# Side-chain preferences of an antibody Fv against a DUF6877 protein

An arginine projecting from a helix of the target, a DUF6877 domain-containing protein, lay where the first and second heavy-chain loops of an antibody Fv converged. All structures and binding effects described here were predicted by computation, not measured in a laboratory.

Target sequence: MNNGCKSNDGVQDPLREILKISGKLPPVVLRDIDQRIGDWLAMGGRTTDSYIVQQLRYAKRFLDQGDEHGIKTGRTTSD

Starting Fv: VH: QVQLQESGPGLVKPSQTLSLTCSFSGFSFDSGVNNFGWIRQPSGKGLEWLAYIRLNGGKFYNPSLKSRLTISKDTSKNQVSLKITSVTAADTAVYFCARYFFLLIDYWGQGTLVTVSS VL: DIQMTQSTSSLSASVGDRVTITCRASQRIDKLVAWYQQKPGKAVKLLIYYAHLLQSGVPSRFSGSGSGTDYTLTISSLQQEDFATYFCQQYKTGHRTFGQGTKLEIK

Co-folded model of the target and the binder:
Amino acid sequence: MNNGCKSNDGVQDPLREILKISGKLPPVVLRDIDQRIGDWLAMGGRTTDSYIVQQLRYAKRFLDQGDEHGIKTGRTTSD
Amino acid sequence: QVQLQESGPGLVKPSQTLSLTCSFSGFSFDSGVNNFGWIRQPSGKGLEWLAYIRLNGGKFYNPSLKSRLTISKDTSKNQVSLKITSVTAADTAVYFCARYFFLLIDYWGQGTLVTVSS
Amino acid sequence: DIQMTQSTSSLSASVGDRVTITCRASQRIDKLVAWYQQKPGKAVKLLIYYAHLLQSGVPSRFSGSGSGTDYTLTISSLQQEDFATYFCQQYKTGHRTFGQGTKLEIK
């Protein structure tokens, strides 16, 4: 029984996945995600919430697109 | 080669303001997720978190000490500072600067002893 | 505020022993716990973060586990250099708090 996460269809531990890729992310992306996750948790949010999954998906765009496009494409604080 | 170095007065008289500075090298504020905090440890006692400052200027304080604490940064000097007002003997401790990488402390300074005594 | 409790303040063991140090949070912290090693005269060293992830450069005999409110640090085969004080810390809330520490001493 999943506690708000699914295995491969939904990320079971999105914060752990963010931590795994954090060293490969642009600093501005890391700072955004650090702030967003910190604020979410301080308000009583959970590490497995869909909001954290959204941060993982946001972060992954800078891995998938950075190699092919070499650009600073990303979503900012308006997400 | 990340290095954090605390600098403090060593001795402070009661009722005065304690000022601490953390200087760092091996990285700059603008090169990564570089948030900083201060922790203290009275002799023979546990660790007490004091404050945390984000690169964007967001500040967080230990609620029991918040009225006496001010954390600040100077990115051009690679420095973070802490002030504690109205000190007493209970503020005698080793004071540590710490770097946060993404939510957790990954480096600590060696600490600087501050003694509050008449 | 979230309190972190290390119920054992001192633990005696011998080189080669398997040692487990426990930490309990006053409320659920979602594995947002770190373990630190403190030796006299040395900088505090991060060992484990996110309950179970090993910091770079830390020997593999160190491991962490737990969820919810109950967390452990395990040293699988104690070495001479492992005698130190160990602290847990929660970092879920803005007021980050530490356990009281567990001093690991030579038996």

Binder residues carry the prefix H: (heavy) or L: (light), and target residues carry none. Numbering is sequential along each chain. Each step was compared with the current lead, initially the starting Fv, and only improvements were carried forward.

## The CDR2 loops and CDR-L1

Swapped into the current lead, H:Leu55→Tyr left predicted binding about the same. The CDR-H2 leucine had rested against Arg31. In a shifted pose, tyrosine kept that packing and added hydrogen bonds to Gln35 and the Arg31 backbone, without evident benefit.

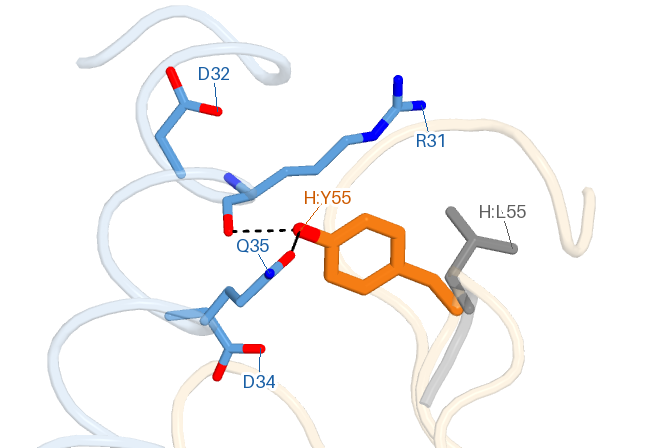
H:Leu55→Tyr near Arg31 and Gln35, with the old binder overlaid on the new pose (old side chain gray, new orange, target residues blue). These views use one predicted model apiece and draw its polar contacts as dashes; some don't hold up in repeat predictions, and the text doesn't count them.

With L:Tyr50→His, the Fv ended up a far weaker predicted binder. The CDR-L2 tyrosine had hydrogen-bonded to Asp13 and packed against Asp13, Leu15, Arg16 and Leu19. The variant could not be placed reliably, but a smaller ring may have been unable to span this patch.

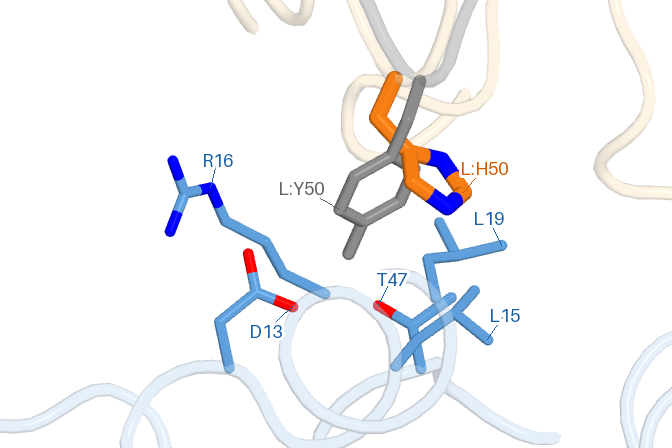
L:Tyr50→His, overlaid on the earlier pose beside Asp13, Leu15, Arg16 and Leu19.

The next replacement was H:Arg54→Asn, and computed affinity worsened sharply. Arginine had reached from CDR-H2 across Gln35 to form a salt bridge with Asp39. No dependable pose emerged, although a short, neutral amide could not supply that charge pairing.

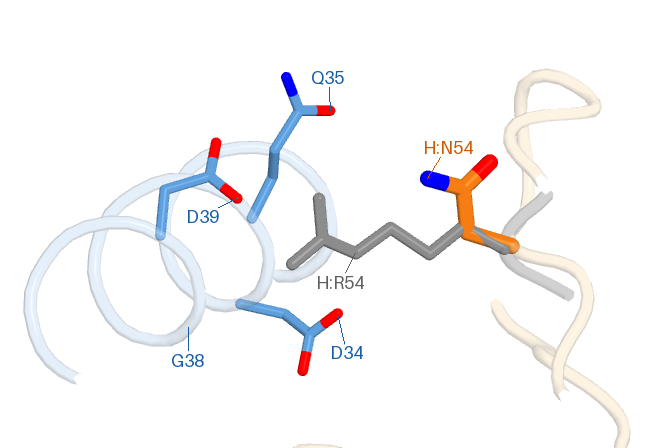
H:Arg54→Asn, overlaid on the earlier pose near Gln35 and Asp39.

Introduced together, H:Tyr52→Asp/L:Asp30→Trp/L:Lys31→Tyr severely impaired predicted binding. H:Tyr52 had only grazed Asp34, whereas in CDR-L1, L:Asp30 had engaged Arg46 and Thr47, and L:Lys31 had formed a salt bridge with Asp13. The new arrangement was uncertain, and no single replacement could be blamed.

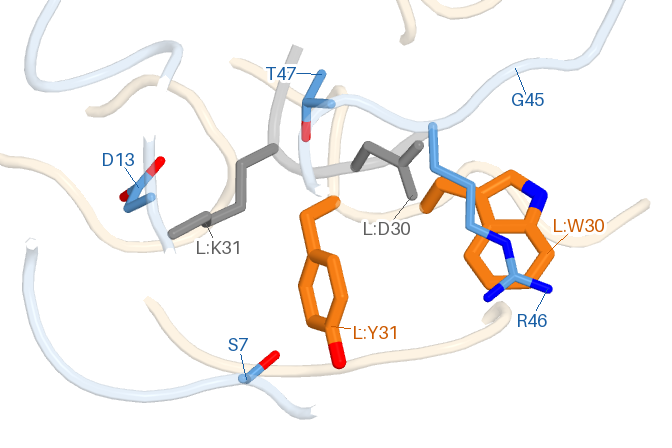
L:Asp30→Trp/L:Lys31→Tyr with Asp13, Arg46 and Thr47.

With L:Asp30→Ala alone, the Fv was modelled as a much weaker binder. Aspartate had lain against the loop residues Arg46 and Thr47 and hydrogen-bonded to the Thr47 backbone. A methyl side chain cannot make such a bond, but without a trustworthy pose the cause remained open.

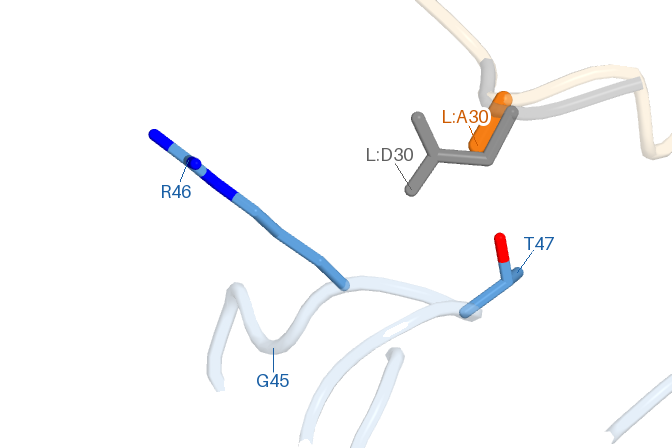
L:Asp30→Ala beside Gly45, Arg46 and Thr47.

The following step made H:Leu55→Gly, and expected affinity worsened. Glycine lost the packing on Arg31 and merely brushed Gln35, while the backbone bond from H:Gly32 to Arg31 disappeared. Neighbouring residues gained contacts with Gln35, apparently too little to compensate. Because tyrosine had been tolerated, position 55 seemed to need enough bulk to cover Arg31.

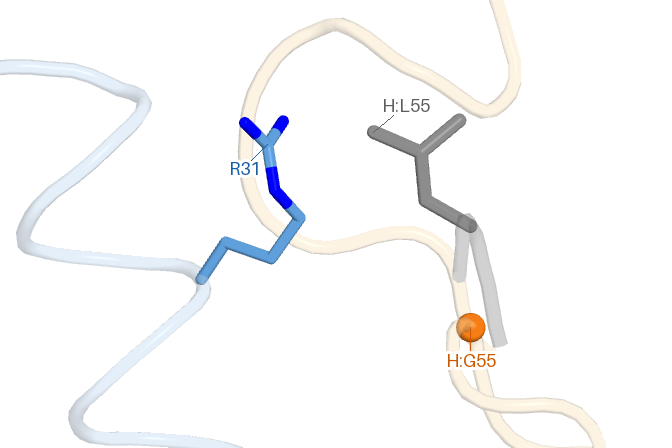
H:Leu55→Gly beside Arg31.

Placed in the current lead, L:His52→Asp boosted predicted binding. A hydrogen bond from CDR-L2 to Arg16 became a salt bridge, and a carboxylate probably suited the positive guanidinium group better than a largely neutral histidine. Although L:Lys31 now sat near the like-charged Arg16, this variant became the current lead.

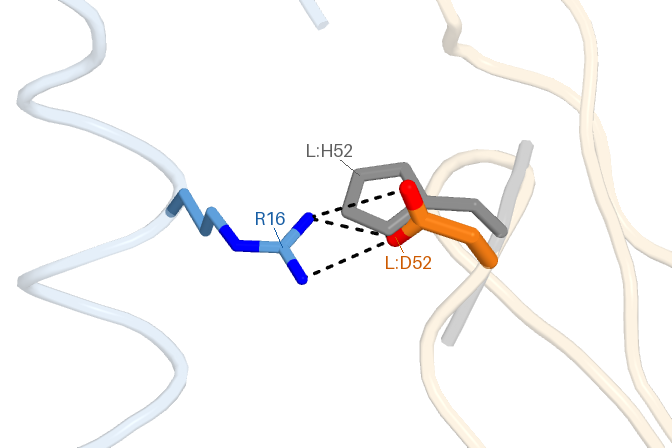
L:His52→Asp beside Arg16.

With H:Arg54→His/L:Arg28→Gln/L:Tyr50→Asn, the Fv became a far weaker predicted binder. The replacements removed the arginine paired with Asp39, a positive charge near Arg46, and the ring covering Leu15 and Leu19. No pose was reliable. The result agreed with the earlier losses at H:Arg54 and L:Tyr50 but isolated neither.

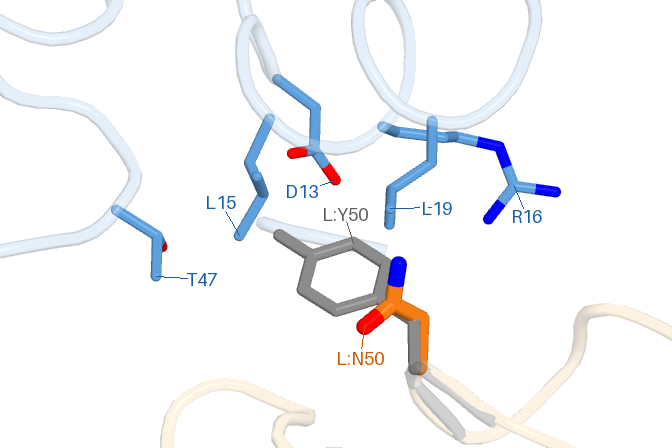
L:Tyr50→Asn, overlaid on the earlier pose near Asp13, Leu15, Arg16 and Leu19.

## CDR-H1, CDR-H3 and the helical face

The next step introduced H:Asn35→Gln, and computed affinity was maintained. The CDR-H1 asparagine had hydrogen-bonded to Asp34, which the longer glutamine scarcely touched. That bond therefore appeared to contribute little.

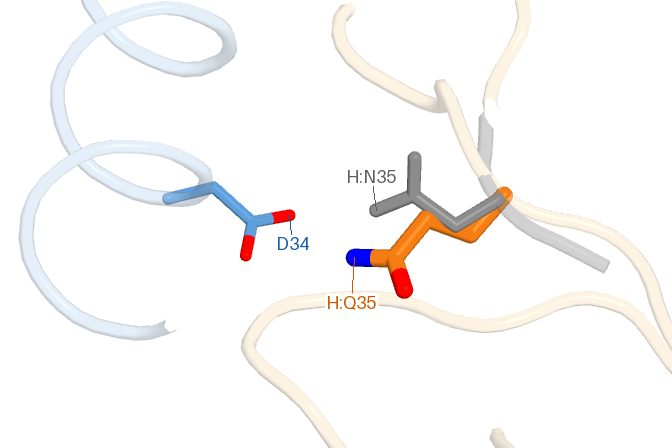
H:Asn35→Gln beside Asp34.

Swapped into the current lead, H:Phe102→Trp impaired predicted binding. The CDR-H3 phenylalanine had nestled among Ile18, Leu19, Leu30, Ile33, Asp34 and Ile37. Tryptophan kept most of these neighbours but exchanged Leu19 for Ser22, suggesting that the larger ring fitted this mainly hydrophobic pocket less well.

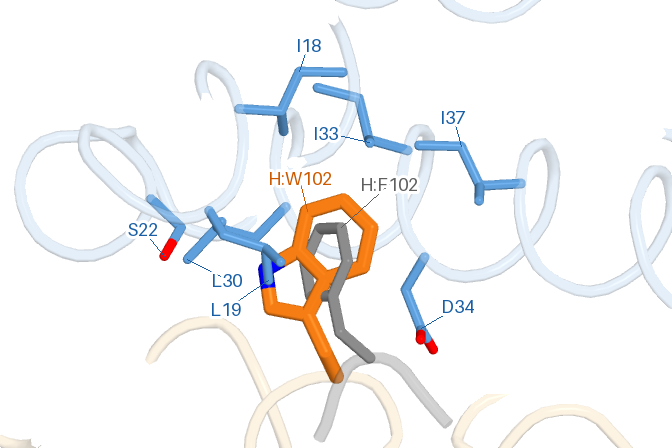
H:Phe102→Trp among Ile18, Leu19, Ser22, Leu30, Ile33, Asp34 and Ile37.

With H:Asp30→Glu, the Fv was expected to bind much like the current lead. The pose shifted, and a backbone hydrogen bond from this CDR-H1 position to Arg31 gave way to a marginal contact. The charge was conserved, and the bond seemed dispensable.

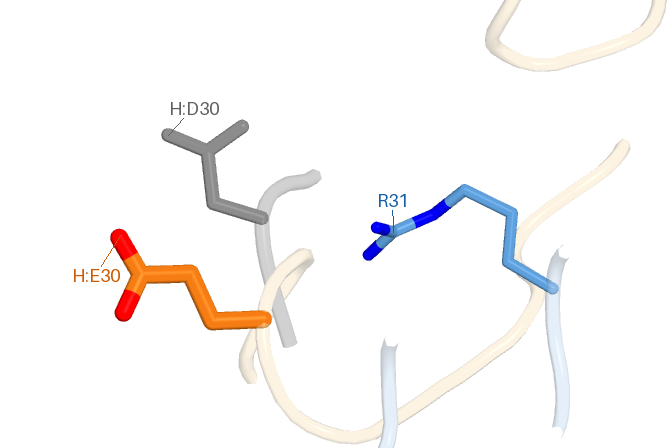
H:Asp30→Glu near Arg31, with the old binder overlaid on the new pose.

H:Gly32→Trp followed, and modelled affinity held steady. Glycine's backbone bond to Arg31 was lost and tryptophan only skimmed that residue. The adjacent H:Val33 gained packing against Pro27, which may have offset the loss.

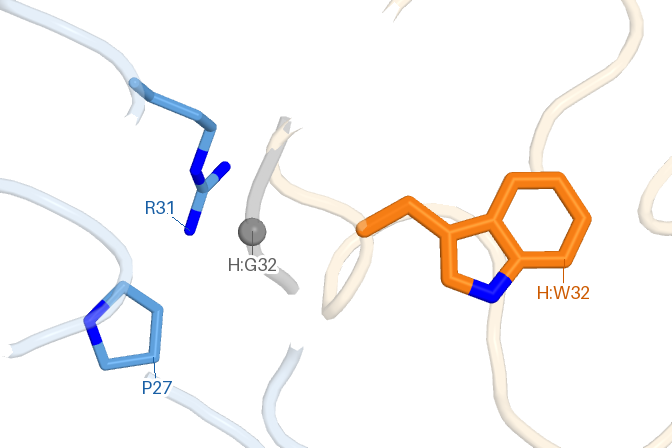
H:Gly32→Trp near Pro27 and Arg31.

Made together, H:Ser31→Ile/H:Leu103→Phe/L:Arg28→Lys reduced predicted binding. H:Ser31 had lightly touched Pro27 and Arg31, and L:Arg28 had been near Arg46, but neither successor held a stable contact. H:Phe103 packed against Leu15, Ile37 and Leu41, where leucine had made only glancing contacts. Elsewhere, H:Arg54 gained a bond to the Gln35 backbone, H:Val33 left Leu30, and L:Asp30 lost a salt bridge it had formed with Arg46. The losses may have outweighed the gains, but the replacements were not separated.

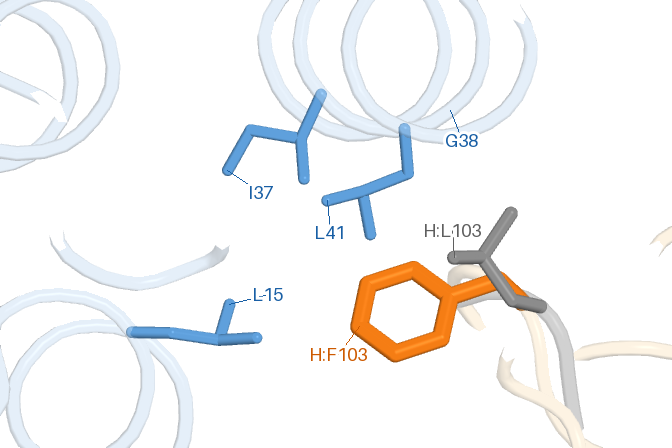
H:Leu103→Phe with Leu15, Ile37 and Leu41.

## The polar rim

Next came H:Gly57→Asp/H:Gly58→Glu/L:Gly94→His, and predicted affinity improved. None of the glycines had made lasting contact with the target. In CDR-L3, L:His94 hydrogen-bonded to Asp39 and packed against Asp39 and Ala42, while L:Lys92 gained a bond to the Leu41 backbone. In CDR-H2, H:Asp57 remained unengaged and H:Glu58 approached the like-charged Asp39. H:Val33 lost its packing on Leu30. The new light-chain contacts offered a plausible explanation, but no replacement was tested alone. All three were carried into the current lead.

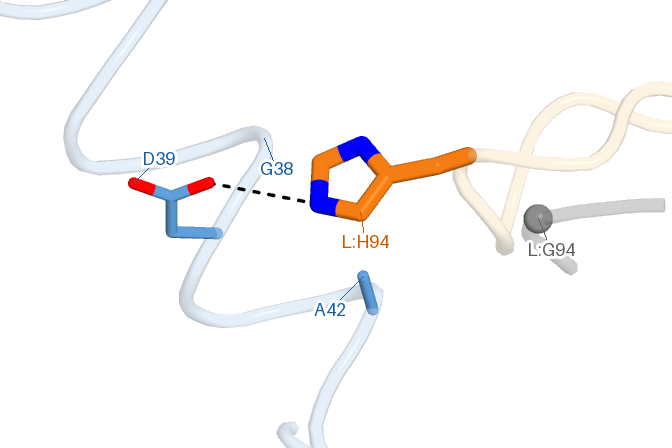
L:Gly94→His with Gly38, Asp39 and Ala42.

With L:Asp30→Gly, the Fv was predicted to bind about as well as this lead. Glycine gave up the packing on Arg46 and Thr47 and the salt bridge to Arg46, keeping only a faint contact with Thr47. The contacts did not explain why glycine was tolerated when alanine, in an earlier background, had been so costly.

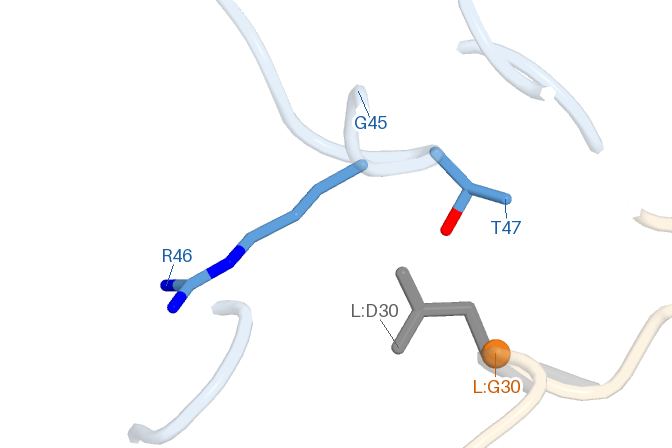
L:Asp30→Gly beside Gly45, Arg46 and Thr47.

Introduced into the current lead, L:Tyr50→Ile weakened computed binding. Isoleucine still lay against Leu15, Arg16 and Leu19 and made a backbone bond to Arg16, but the contacts with Asp13 vanished, as did the L:Lys31 salt bridge. CDR-H1 regained some contacts, while L:Leu53 left Leu19 and H:Phe102 lost a backbone bond to Asp34. Hydrophobic bulk alone seemed insufficient without tyrosine's reach to Asp13.

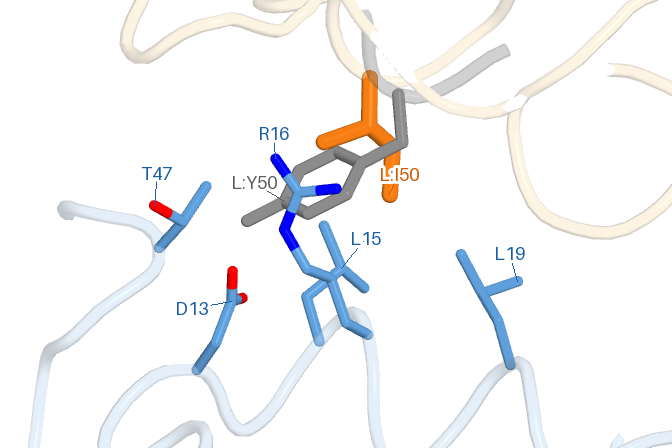
L:Tyr50→Ile with Asp13, Leu15, Arg16 and Leu19.

The next replacement was H:Asn56→Tyr, and expected affinity was maintained. The CDR-H2 asparagine had by then only a slight contact with Gln35, whereas tyrosine leaned on Arg31. The backbone bond from H:Phe102 to Asp34 was lost, possibly cancelling any gain.

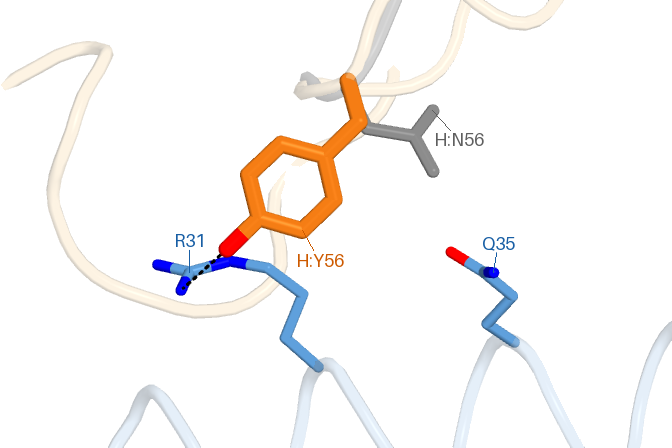
H:Asn56→Tyr near Arg31 and Gln35, with the old binder overlaid on the new pose.

With L:Arg28→Ser, predicted binding ended up level with the current lead. Serine removed a CDR-L1 positive charge near Arg46 and made no persistent contact itself, and the H:Phe102 backbone bond to Asp34 again disappeared. Any relief of repulsion was apparently small or offset.

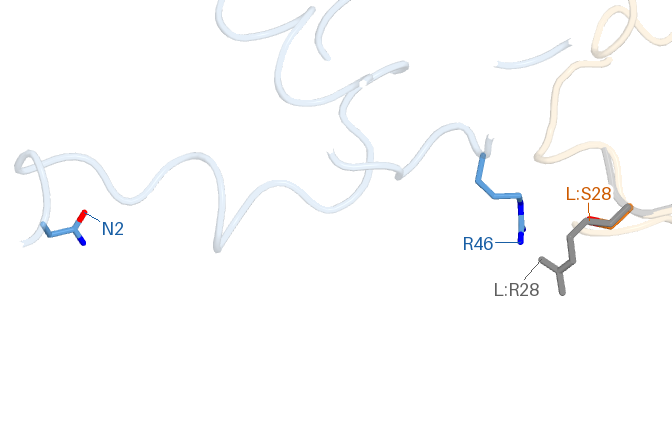
L:Arg28→Ser with Asn2 and Arg46.

## The whole interface

The best design carried H:Gly57→Asp/H:Gly58→Glu/L:His52→Asp/L:Gly94→His. It was predicted to bind far better than the starting Fv, with a confidently modelled interface.

Its sequence: VH: QVQLQESGPGLVKPSQTLSLTCSFSGFSFDSGVNNFGWIRQPSGKGLEWLAYIRLNDEKFYNPSLKSRLTISKDTSKNQVSLKITSVTAADTAVYFCARYFFLLIDYWGQGTLVTVSS VL: DIQMTQSTSSLSASVGDRVTITCRASQRIDKLVAWYQQKPGKAVKLLIYYADLLQSGVPSRFSGSGSGTDYTLTISSLQQEDFATYFCQQYKTHHRTFGQGTKLEIK

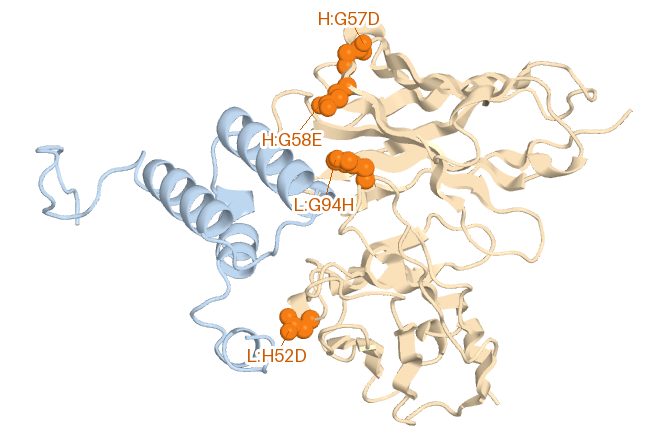
The final complex, with the target pale blue, the binder pale orange and side chains that differ from the start as orange spheres.

The predictions favored aromatic anchors flanked by complementary charges. Phenylalanine suited H:102 in the hydrophobic pocket, and tyrosine suited L:50, where it could both cover Leu15 and Leu19 and bond to Asp13. Arginine was preferred at H:54 opposite Asp39, aspartate at L:52 opposite Arg16, and a sizeable side chain at H:55 against Arg31. Histidine at L:94 was favored as part of a set with H:Asp57 and H:Glu58.

The replacements tried at H:30, H:32, H:35 and H:56 were predicted to be neutral, as were serine at L:28 and glycine at L:30. The predictions argued against enlarging H:Phe102 to tryptophan, shortening L:Tyr50, neutralising H:Arg54, stripping H:55 to glycine or placing alanine at L:30.